# Exploring a minibinder for a bacterial nucleotidyltransferase

The target is a bacterial nucleotidyltransferase, from a family of enzymes that attach nucleotides to other molecules. The binding site spans a helix, neighbouring strands and several loops.

Target: MIHAGNNMTELTESKLVEITERLVHALHPKQVVLFGSHAWGQPHKDSDADLLVIVEKEGEPGYRLAQQAYRALYGVRYPCDVIVHTAEEVERAKQVKTSLLRRIVEQGRVLYG

Starting 63-residue binder: MSSLEDREEFFRLVEEFEKAVKAGDPSAVERARRLIQAAERHPKSHMARDYAAKARKFLERLQ

Predicted starting complex, target first:
């Protein structure tokens, strides 16, 4: 029997708010978008929260921004998988039918921005 | 496996790979291979897949 009360392994709306607020504070993004099984599929209890963070500019190398995102989520009690791209990268990817970024923008759930 | 410590190590490998490529350093080949191998330990991660794909494209251009 699943225990009563809050299930710390469940991706609740309040958990999404917490994740979003941390990412916004750390990266000041243009948008945060939920994608993957939690947005467009059948999530399992082990499914990561898949997040796209869209930033306005490339002041820092992309891997630095991604690292900052993961550091901001330290202590969140839900596994997250975060990718960070610039608005320009997203716009270019939207021109390719099979790109993941296009699918995220078209079918993902906007959490911020 | 600790996700924070594993992610910090992964991003160190990404940094080393990207800097070597930018500098034209021949160590970029070995760094690409290490990055791909590290990404295989996280097969469900979109983040890890993205960086492994960059490393694979780099190696493909050398052929």
């Amino acid at each position: 029997m699943i225990h009563a009360g809050n299930n710390m392994t469940e991706l609740t709306e309040s958990k999404l708010v917490e994740i979003t607020e941390r990412l916004v504070h750390a990266l000041h993004p243009k948008q945060v978008v939920l994608f993957g099984s939690h947005a467009w599929g059948q999530p399992h209890k082990d499914s990561d929260a898949d997040l796209l963070v869209i930033v306005e500019k490339e002041g820092e190398p992309g891997y630095r921004l991604a690292q900052q995102a993961y550091r901001a989520l330290y202590g969140v009690r839900y596994p997250c998988d975060v990718i960070v791209h610039t608005a320009e990268e997203v716009e270019r990817a939207k021109q390719v039918k099979t790109s993941l970024l296009r699918r995220i923008v078209e079918q993902g759930r906007v959490l911020y921005g | 496996m600790s996700s924070l410590e594993d992610r910090e190590e992964f991003f160190r490998l990404v940094e080393e790979f990207e800097k070597a490529v930018k500098a034209g350093d021949p160590s970029a080949v070995e760094r690409a291979r290490r990055l791909i191998q590290a990404a295989e330990r996280h097969p469900k991660s979109h983040m890890a897949r993205d960086y492994a794909a960059k490393a694979r494209k780099f190696l493909e251009r050398l052929q």

All structures are computed, and every verdict on binding is a prediction rather than a measurement. Mutations are always in the binder, and each mutant is compared with the template, the best design so far.

## Lysine in place of His46, phenylalanine in place of Met47

Problem: His46 touches target Phe35, Asp50 and Asp81, and Met47 touches target Tyr70. Is this pair an upgrade?

Solution: No, a large predicted downgrade. Lys46 adds a salt bridge to target Asp50 and Phe47 still meets Tyr70, but binder Ser45 loses its hydrogen bond to Asp81. The new shapes may fit poorly.

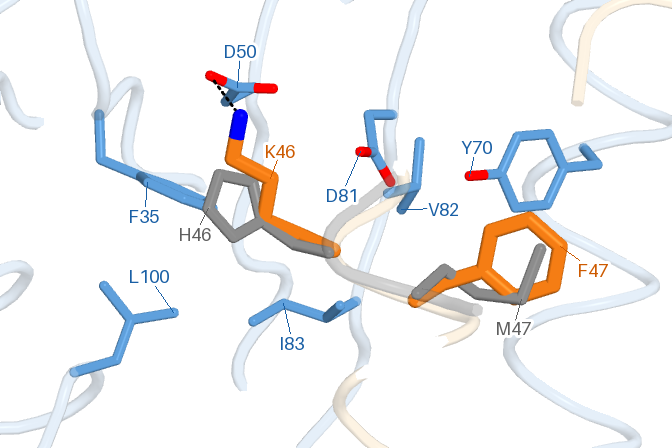
Lys46 and Phe47 near target Phe35, Asp50, Tyr70 and Asp81, with old side chains gray, new ones orange and target residues blue. These views use one predicted model apiece and draw its polar contacts as dashes; the text goes by what most predictions agree on, which may be fewer bonds.

## Tyrosine in place of Phe11, glutamine in place of Glu15

Problem: Phe11 rests against target Ala66, Gln67 and Tyr70. Glu15 touches target Tyr63 and pairs with Arg64. Does this mutant lose affinity?

Solution: Yes, predicted affinity falls sharply. No reliable pose emerges, leaving the cause unclear.

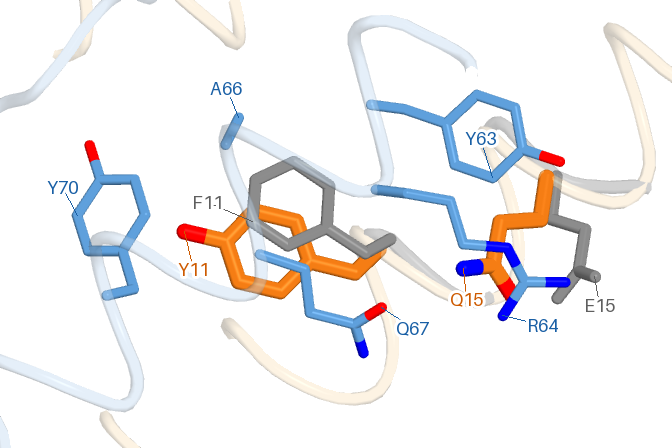
Tyr11 and Gln15 overlaid on the template pose, near target Arg64 and Tyr70.

## Tyrosine in place of Phe11

Problem: This time only the ring facing target Ala66, Gln67 and Tyr70 changes. How is the thermodynamic favourability of binding affected?

Solution: It drops steeply in the model. Tyr11 keeps those neighbours and hydrogen-bonds to the target's Val82 backbone, but binder Glu8 loses Gln67 and Arg71. Accommodating the hydroxyl may disturb a close fit.

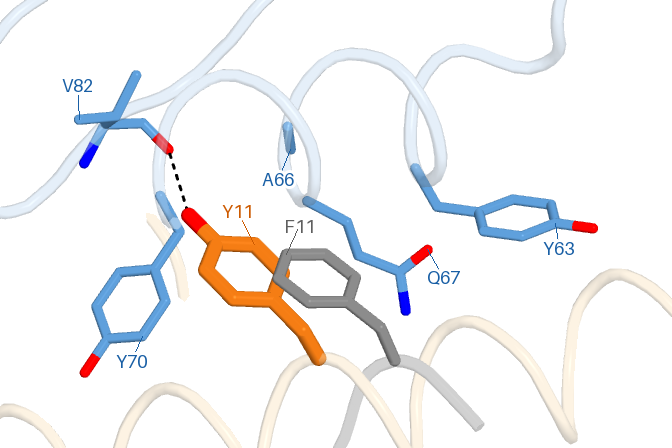
Tyr11 with target Ala66, Gln67, Tyr70 and Val82.

## Phenylalanine in place of Arg7, alanine in place of Glu15

Problem: Arg7 lies against target Tyr70, and Glu15 meets Tyr63 and Arg64. Quick sanity check: gain, loss, or wash?

Solution: A predicted loss. Both tyrosine contacts survive and the Arg64 salt bridge disappears, but neither mutation can be singled out.

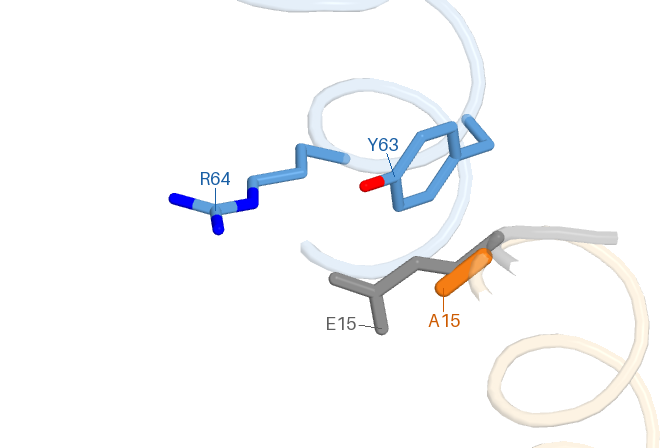
Ala15 with target Tyr63 and Arg64.

## Valine in place of Phe11

Problem: Phe11 spans target Ala66, Gln67 and Tyr70. Is valine an upgrade?

Solution: No, it is predicted to be far worse. Val11 touches the same residues plus Tyr63, while contacts rearrange elsewhere, with binder Tyr51 losing its packing on Tyr63. A small branched side chain probably cannot replace the broad ring.

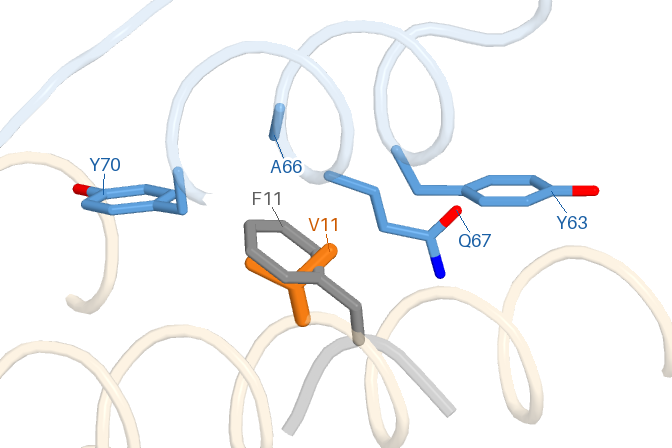
Val11 with target Tyr63, Ala66, Gln67 and Tyr70.

## Proline in place of Leu4, histidine in place of Glu18

Problem: Leu4 touches target Tyr74, and Glu18 touches Tyr63. Is affinity lost?

Solution: No, predicted affinity rises, and this mutant becomes the template. His18 reaches target Pro61 as well as Tyr63, although Pro4 makes no lasting contact and binder Glu8 and Ser45 lose polar links. Histidine's ring may pack better, or proline may suit the helix's first turn.

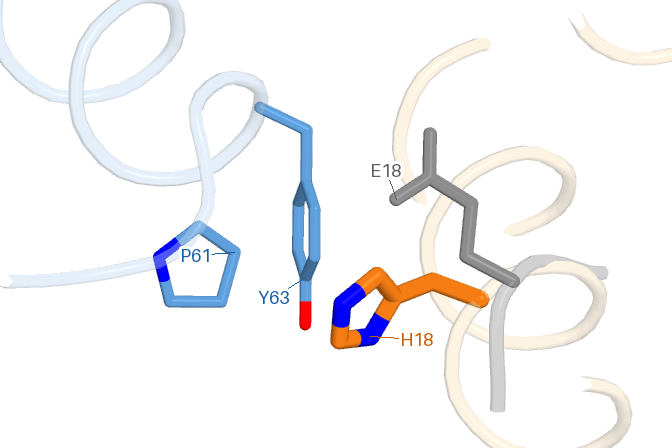
His18 with target Pro61 and Tyr63.

## Arginine in place of Glu15, isoleucine in place of Asp50

Problem: Glu15 now touches only target Tyr63. Binder Asp50 meets target Ile83 and hydrogen-bonds to His85. What happens to the favourability of binding?

Solution: It goes down sharply in the prediction. The packing contacts remain, but the pose moves and the His85 bond vanishes. Isoleucine's inability to hydrogen-bond through its side chain may contribute.

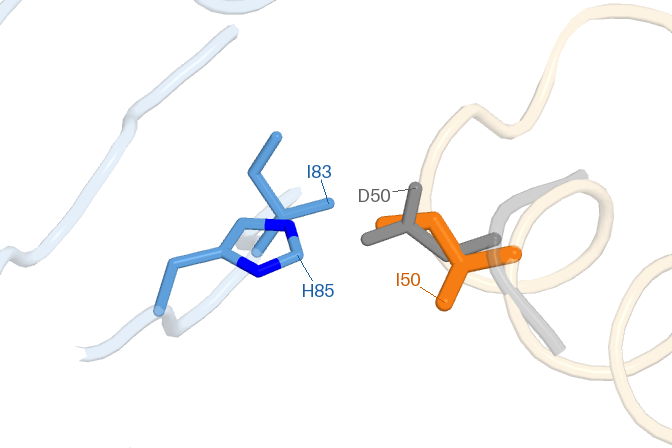
Ile50 with target Ile83 and His85.

## Glutamate in place of Phe11, arginine in place of Lys44

Problem: Phe11 covers target Ala66, Gln67 and Tyr70, while Lys44 only grazes Asp81. Gain, loss, or wash?

Solution: A heavy predicted loss, with no dependable pose. Putting a charge where the ring packs is the likelier cause.

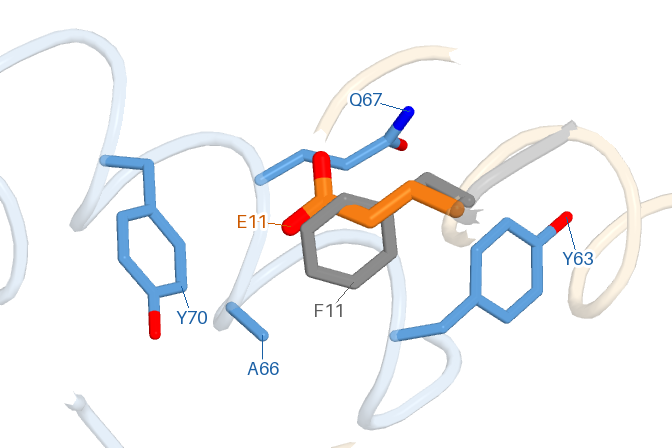
Glu11 superimposed on the template pose, near target Ala66, Gln67 and Tyr70.

## Alanine in place of Met47, serine in place of Asp50

Problem: Met47 leans on target Tyr70, and binder Asp50 engages Ile83 and His85. Are these replacements an upgrade?

Solution: No, a major computed downgrade. Ala47 retains only its backbone bond to target Asp81, and Ser50 makes no stable contact. Both seem too short, and gains elsewhere do not compensate.

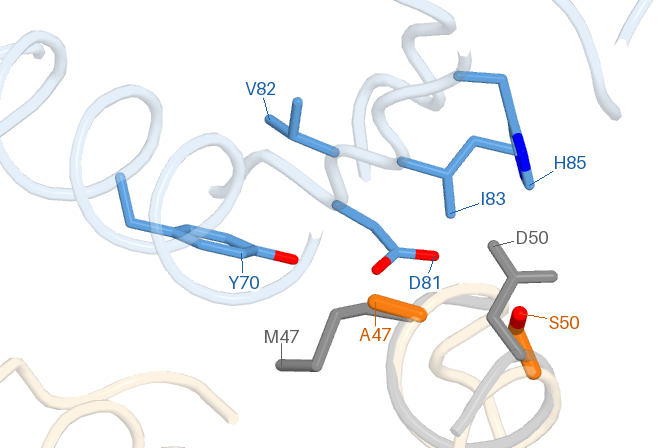
Ala47 and Ser50 near target Tyr70, Asp81, Ile83 and His85.

## Glutamate in place of Arg7, aspartate in place of Glu15

Problem: Arg7 contacts target Tyr70, and Glu15 contacts Tyr63. Does the mutant lose affinity?

Solution: Yes, a large loss is predicted, and the pose is uncertain. Glu7 might be repelled by target Asp48 and Asp81, which Arg7 reaches in the Val11 mutant.

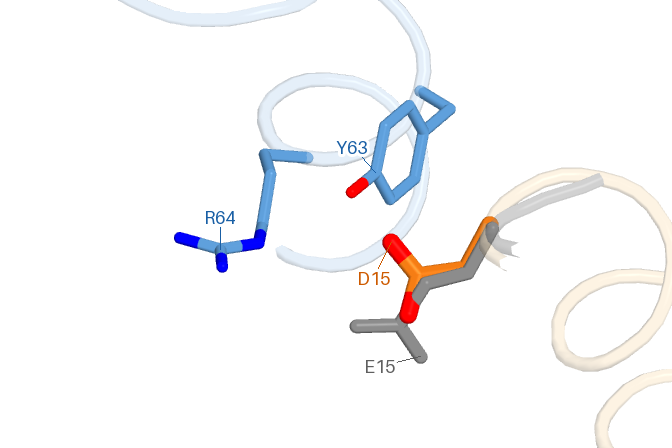
Asp15 placed on the template pose, beside target Tyr63 and Arg64.

## Glutamate in place of Arg7, isoleucine in place of Phe11

Problem: Both original residues press against target Tyr70. How does binding favourability respond?

Solution: It plunges in the model, again without a trustworthy pose. Losing the ring, reversing the charge, or both could be responsible.

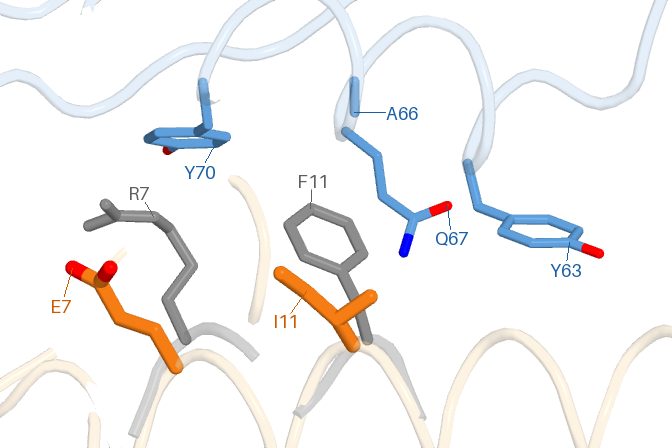
Glu7 and Ile11 overlaid on the template pose, near target Gln67 and Tyr70.

## Valine in place of Arg7

Problem: Arg7 packs against target Tyr70. Quick check: gain, loss, or wash?

Solution: A predicted gain, and valine joins the template. Val7 touches both Tyr70 and Tyr74. Binder Pro4 now meets Tyr74, and Glu8 recovers Gln67 and Arg71. A compact nonpolar side chain probably lets the helix settle against the tyrosines.

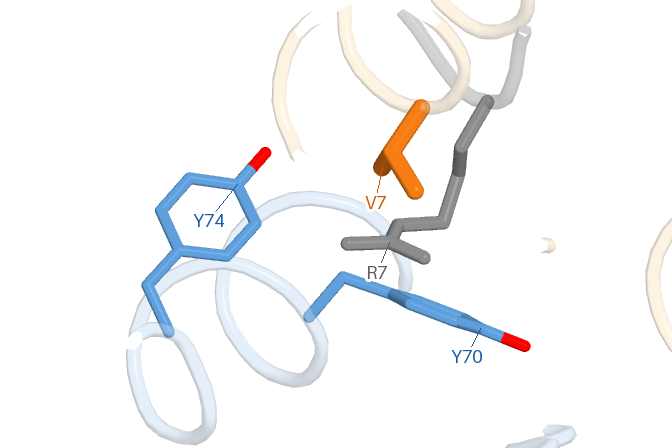
Val7 with target Tyr70 and Tyr74.

## Lysine in place of Ser45

Problem: Ser45, in a loop, hydrogen-bonds to target Asp81. Is lysine an upgrade?

Solution: No, more of a predicted sidegrade, so the template stays. Lys45 bonds to Asp81 through the backbone, suggesting that the side chain matters little here.

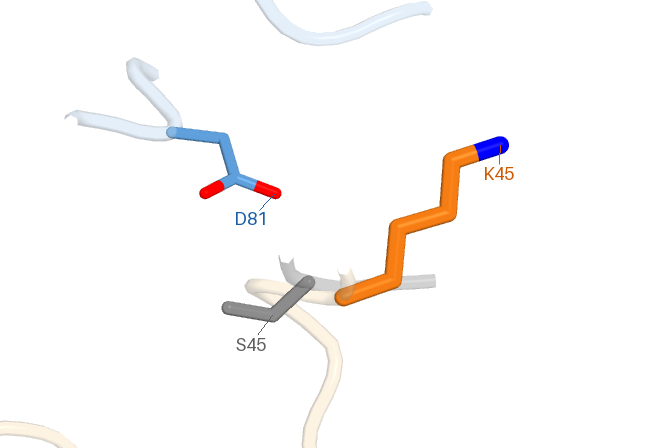
Lys45 with target Asp81.

## Proline in place of Ala48, glutamate in place of Asp50

Problem: Ala48 has no consistent target contact, while binder Asp50 hydrogen-bonds to target His85. Is affinity lost?

Solution: No, the model predicts a gain, and both mutations carry forward. Glu50 keeps the bond and packs against Ile83 and His85, plausibly thanks to its extra length. Pro48 makes no steady contact but could influence the helix's shape.

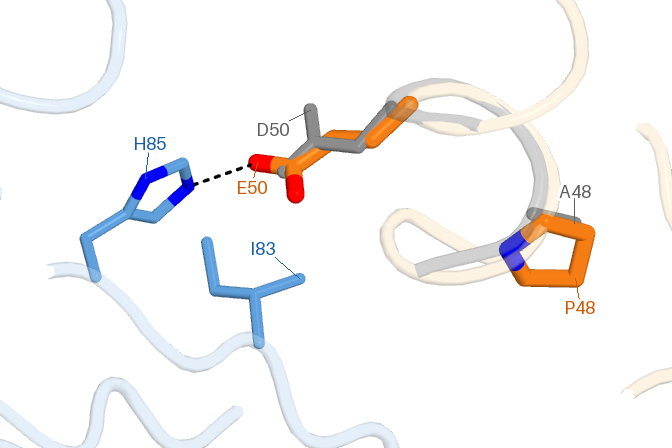
Pro48 and Glu50 with target Ile83 and His85.

## Glutamate in place of Asp6, arginine in place of Glu15

Problem: Asp6 has no regular target partner. Glu15 touches target Tyr63 and again pairs with Arg64. How is binding favourability affected?

Solution: It is essentially unaffected in the prediction. Glu6 stays uninvolved, and Arg15 keeps Tyr63 without the salt bridge, which therefore looks dispensable.

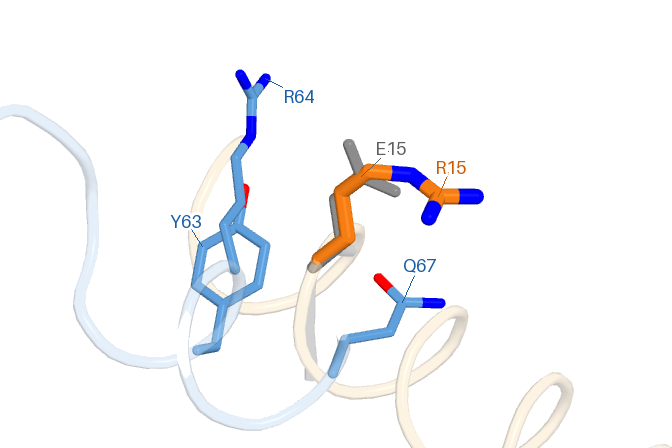
Arg15 with target Tyr63, Arg64 and Gln67.

## Arginine in place of Glu15, lysine in place of Glu16

Problem: Glu15 meets target Tyr63 and Arg64, while Glu16 lacks a steady contact. Gain, loss, or wash?

Solution: A predicted wash, leaving the template unchanged. Arg15 still touches Tyr63 and Lys16 finds no partner, so charge seems to matter little here.

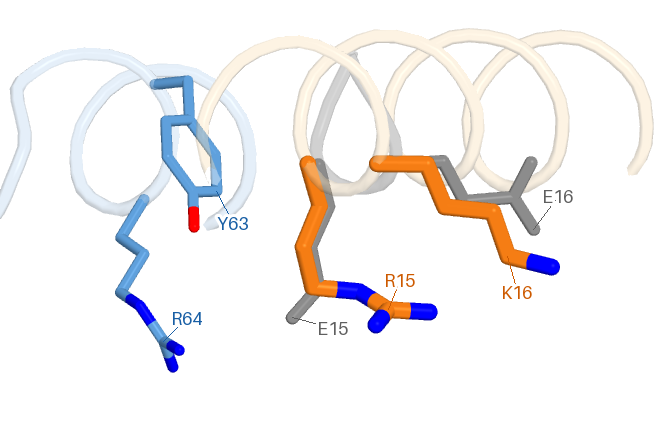
Arg15 and Lys16 near target Tyr63 and Arg64.

## Lysine in place of Glu8, aspartate in place of Glu50

Problem: Glu8 bonds to target Gln67, Arg71 and Tyr74, and Glu50 engages Ile83 and His85. Is this an upgrade?

Solution: No, a predicted downgrade. Lys8 loses those partners, perhaps repelled by Arg71, and binder Pro4 and Val7 leave Tyr74. Binder Asp50 still bonds to His85 but no longer packs against it. Either mutation could contribute.

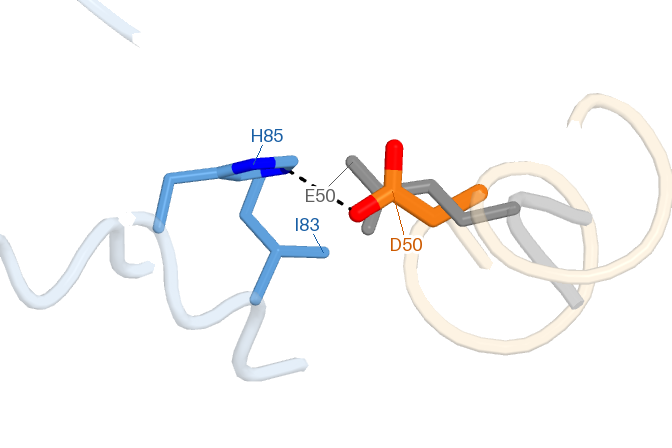
Binder Asp50 with target Ile83 and His85.

## Glutamine in place of Phe11, arginine in place of His46

Problem: Phe11 sits on target Ala66, Gln67 and Tyr70, and His46 now touches Phe35, Asp81 and Leu100. Does affinity fall?

Solution: Yes, drastically in the model, which finds no convincing pose. Trading packed rings for flexible polar chains is a plausible cause.

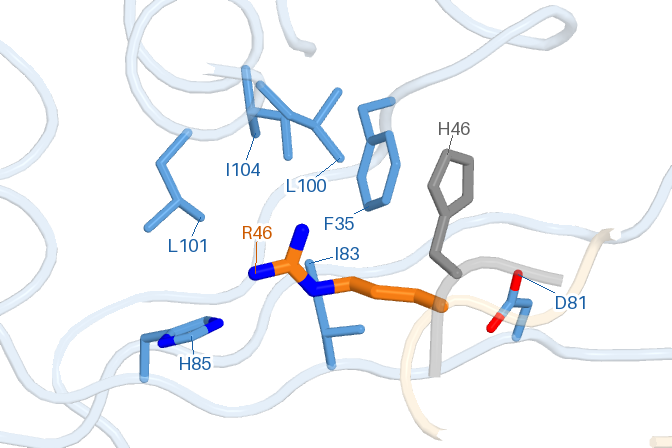
Arg46 superimposed on the template pose, near target Phe35, Asp81 and Leu100.

## Aspartate in place of Glu15, glutamate in place of His18

Problem: Both original residues touch target Tyr63, and Glu15 also pairs with Arg64. What happens to binding favourability?

Solution: It is predicted to hold steady, and the template is kept. Asp15 retains the salt bridge and adds a hydrogen bond to Tyr63, which both new residues touch. This patch appears tolerant.

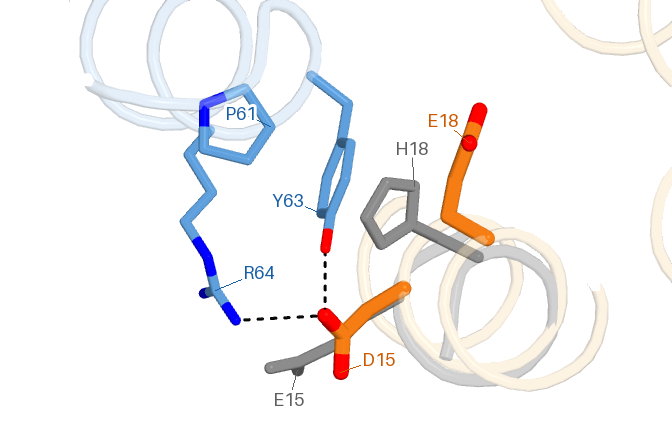
Asp15 and Glu18 with target Pro61, Tyr63 and Arg64.

## What this target wants

The best design carries Pro4, Val7, His18, Pro48 and Glu50. It is predicted to bind far better than the start, with a confidently modelled interface.

Final binder: MSSPEDVEEFFRLVEEFHKAVKAGDPSAVERARRLIQAAERHPKSHMPREYAAKARKFLERLQ

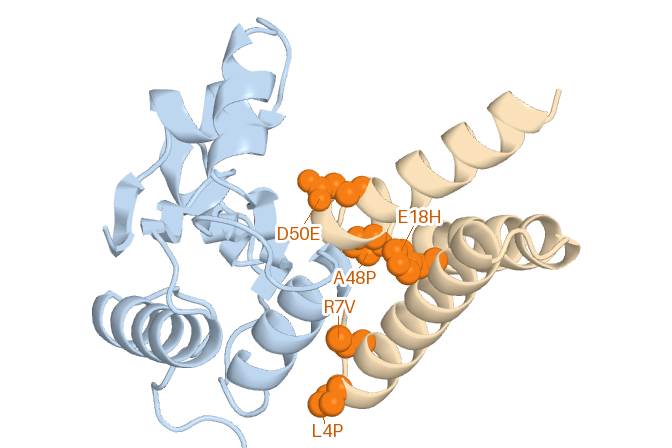
The final complex, with the target pale blue, the binder pale orange and changed side chains as orange spheres.

On the binder's first helix, the predictions favor phenylalanine at 11 against target Ala66, Gln67 and Tyr70; even tyrosine or valine alone is costly. They favor compact, nonpolar valine at 7, which joins Pro4 against target Tyr74, and glutamate at 8 facing Arg71. Positions 15 and 18 keep contact with target Tyr63 but accept different charges.

On the third helix, they favor keeping His46 by target Phe35 and Asp81, Met47 on Tyr70 and Tyr51 on Tyr63, with glutamate at 50 to reach and hydrogen-bond to His85.

The predictions argue against replacing Phe11. With less certainty, since these mutations come in pairs, they also discourage an acid at 7, lysine at 8, replacing His46 or Met47, and serine or isoleucine at 50.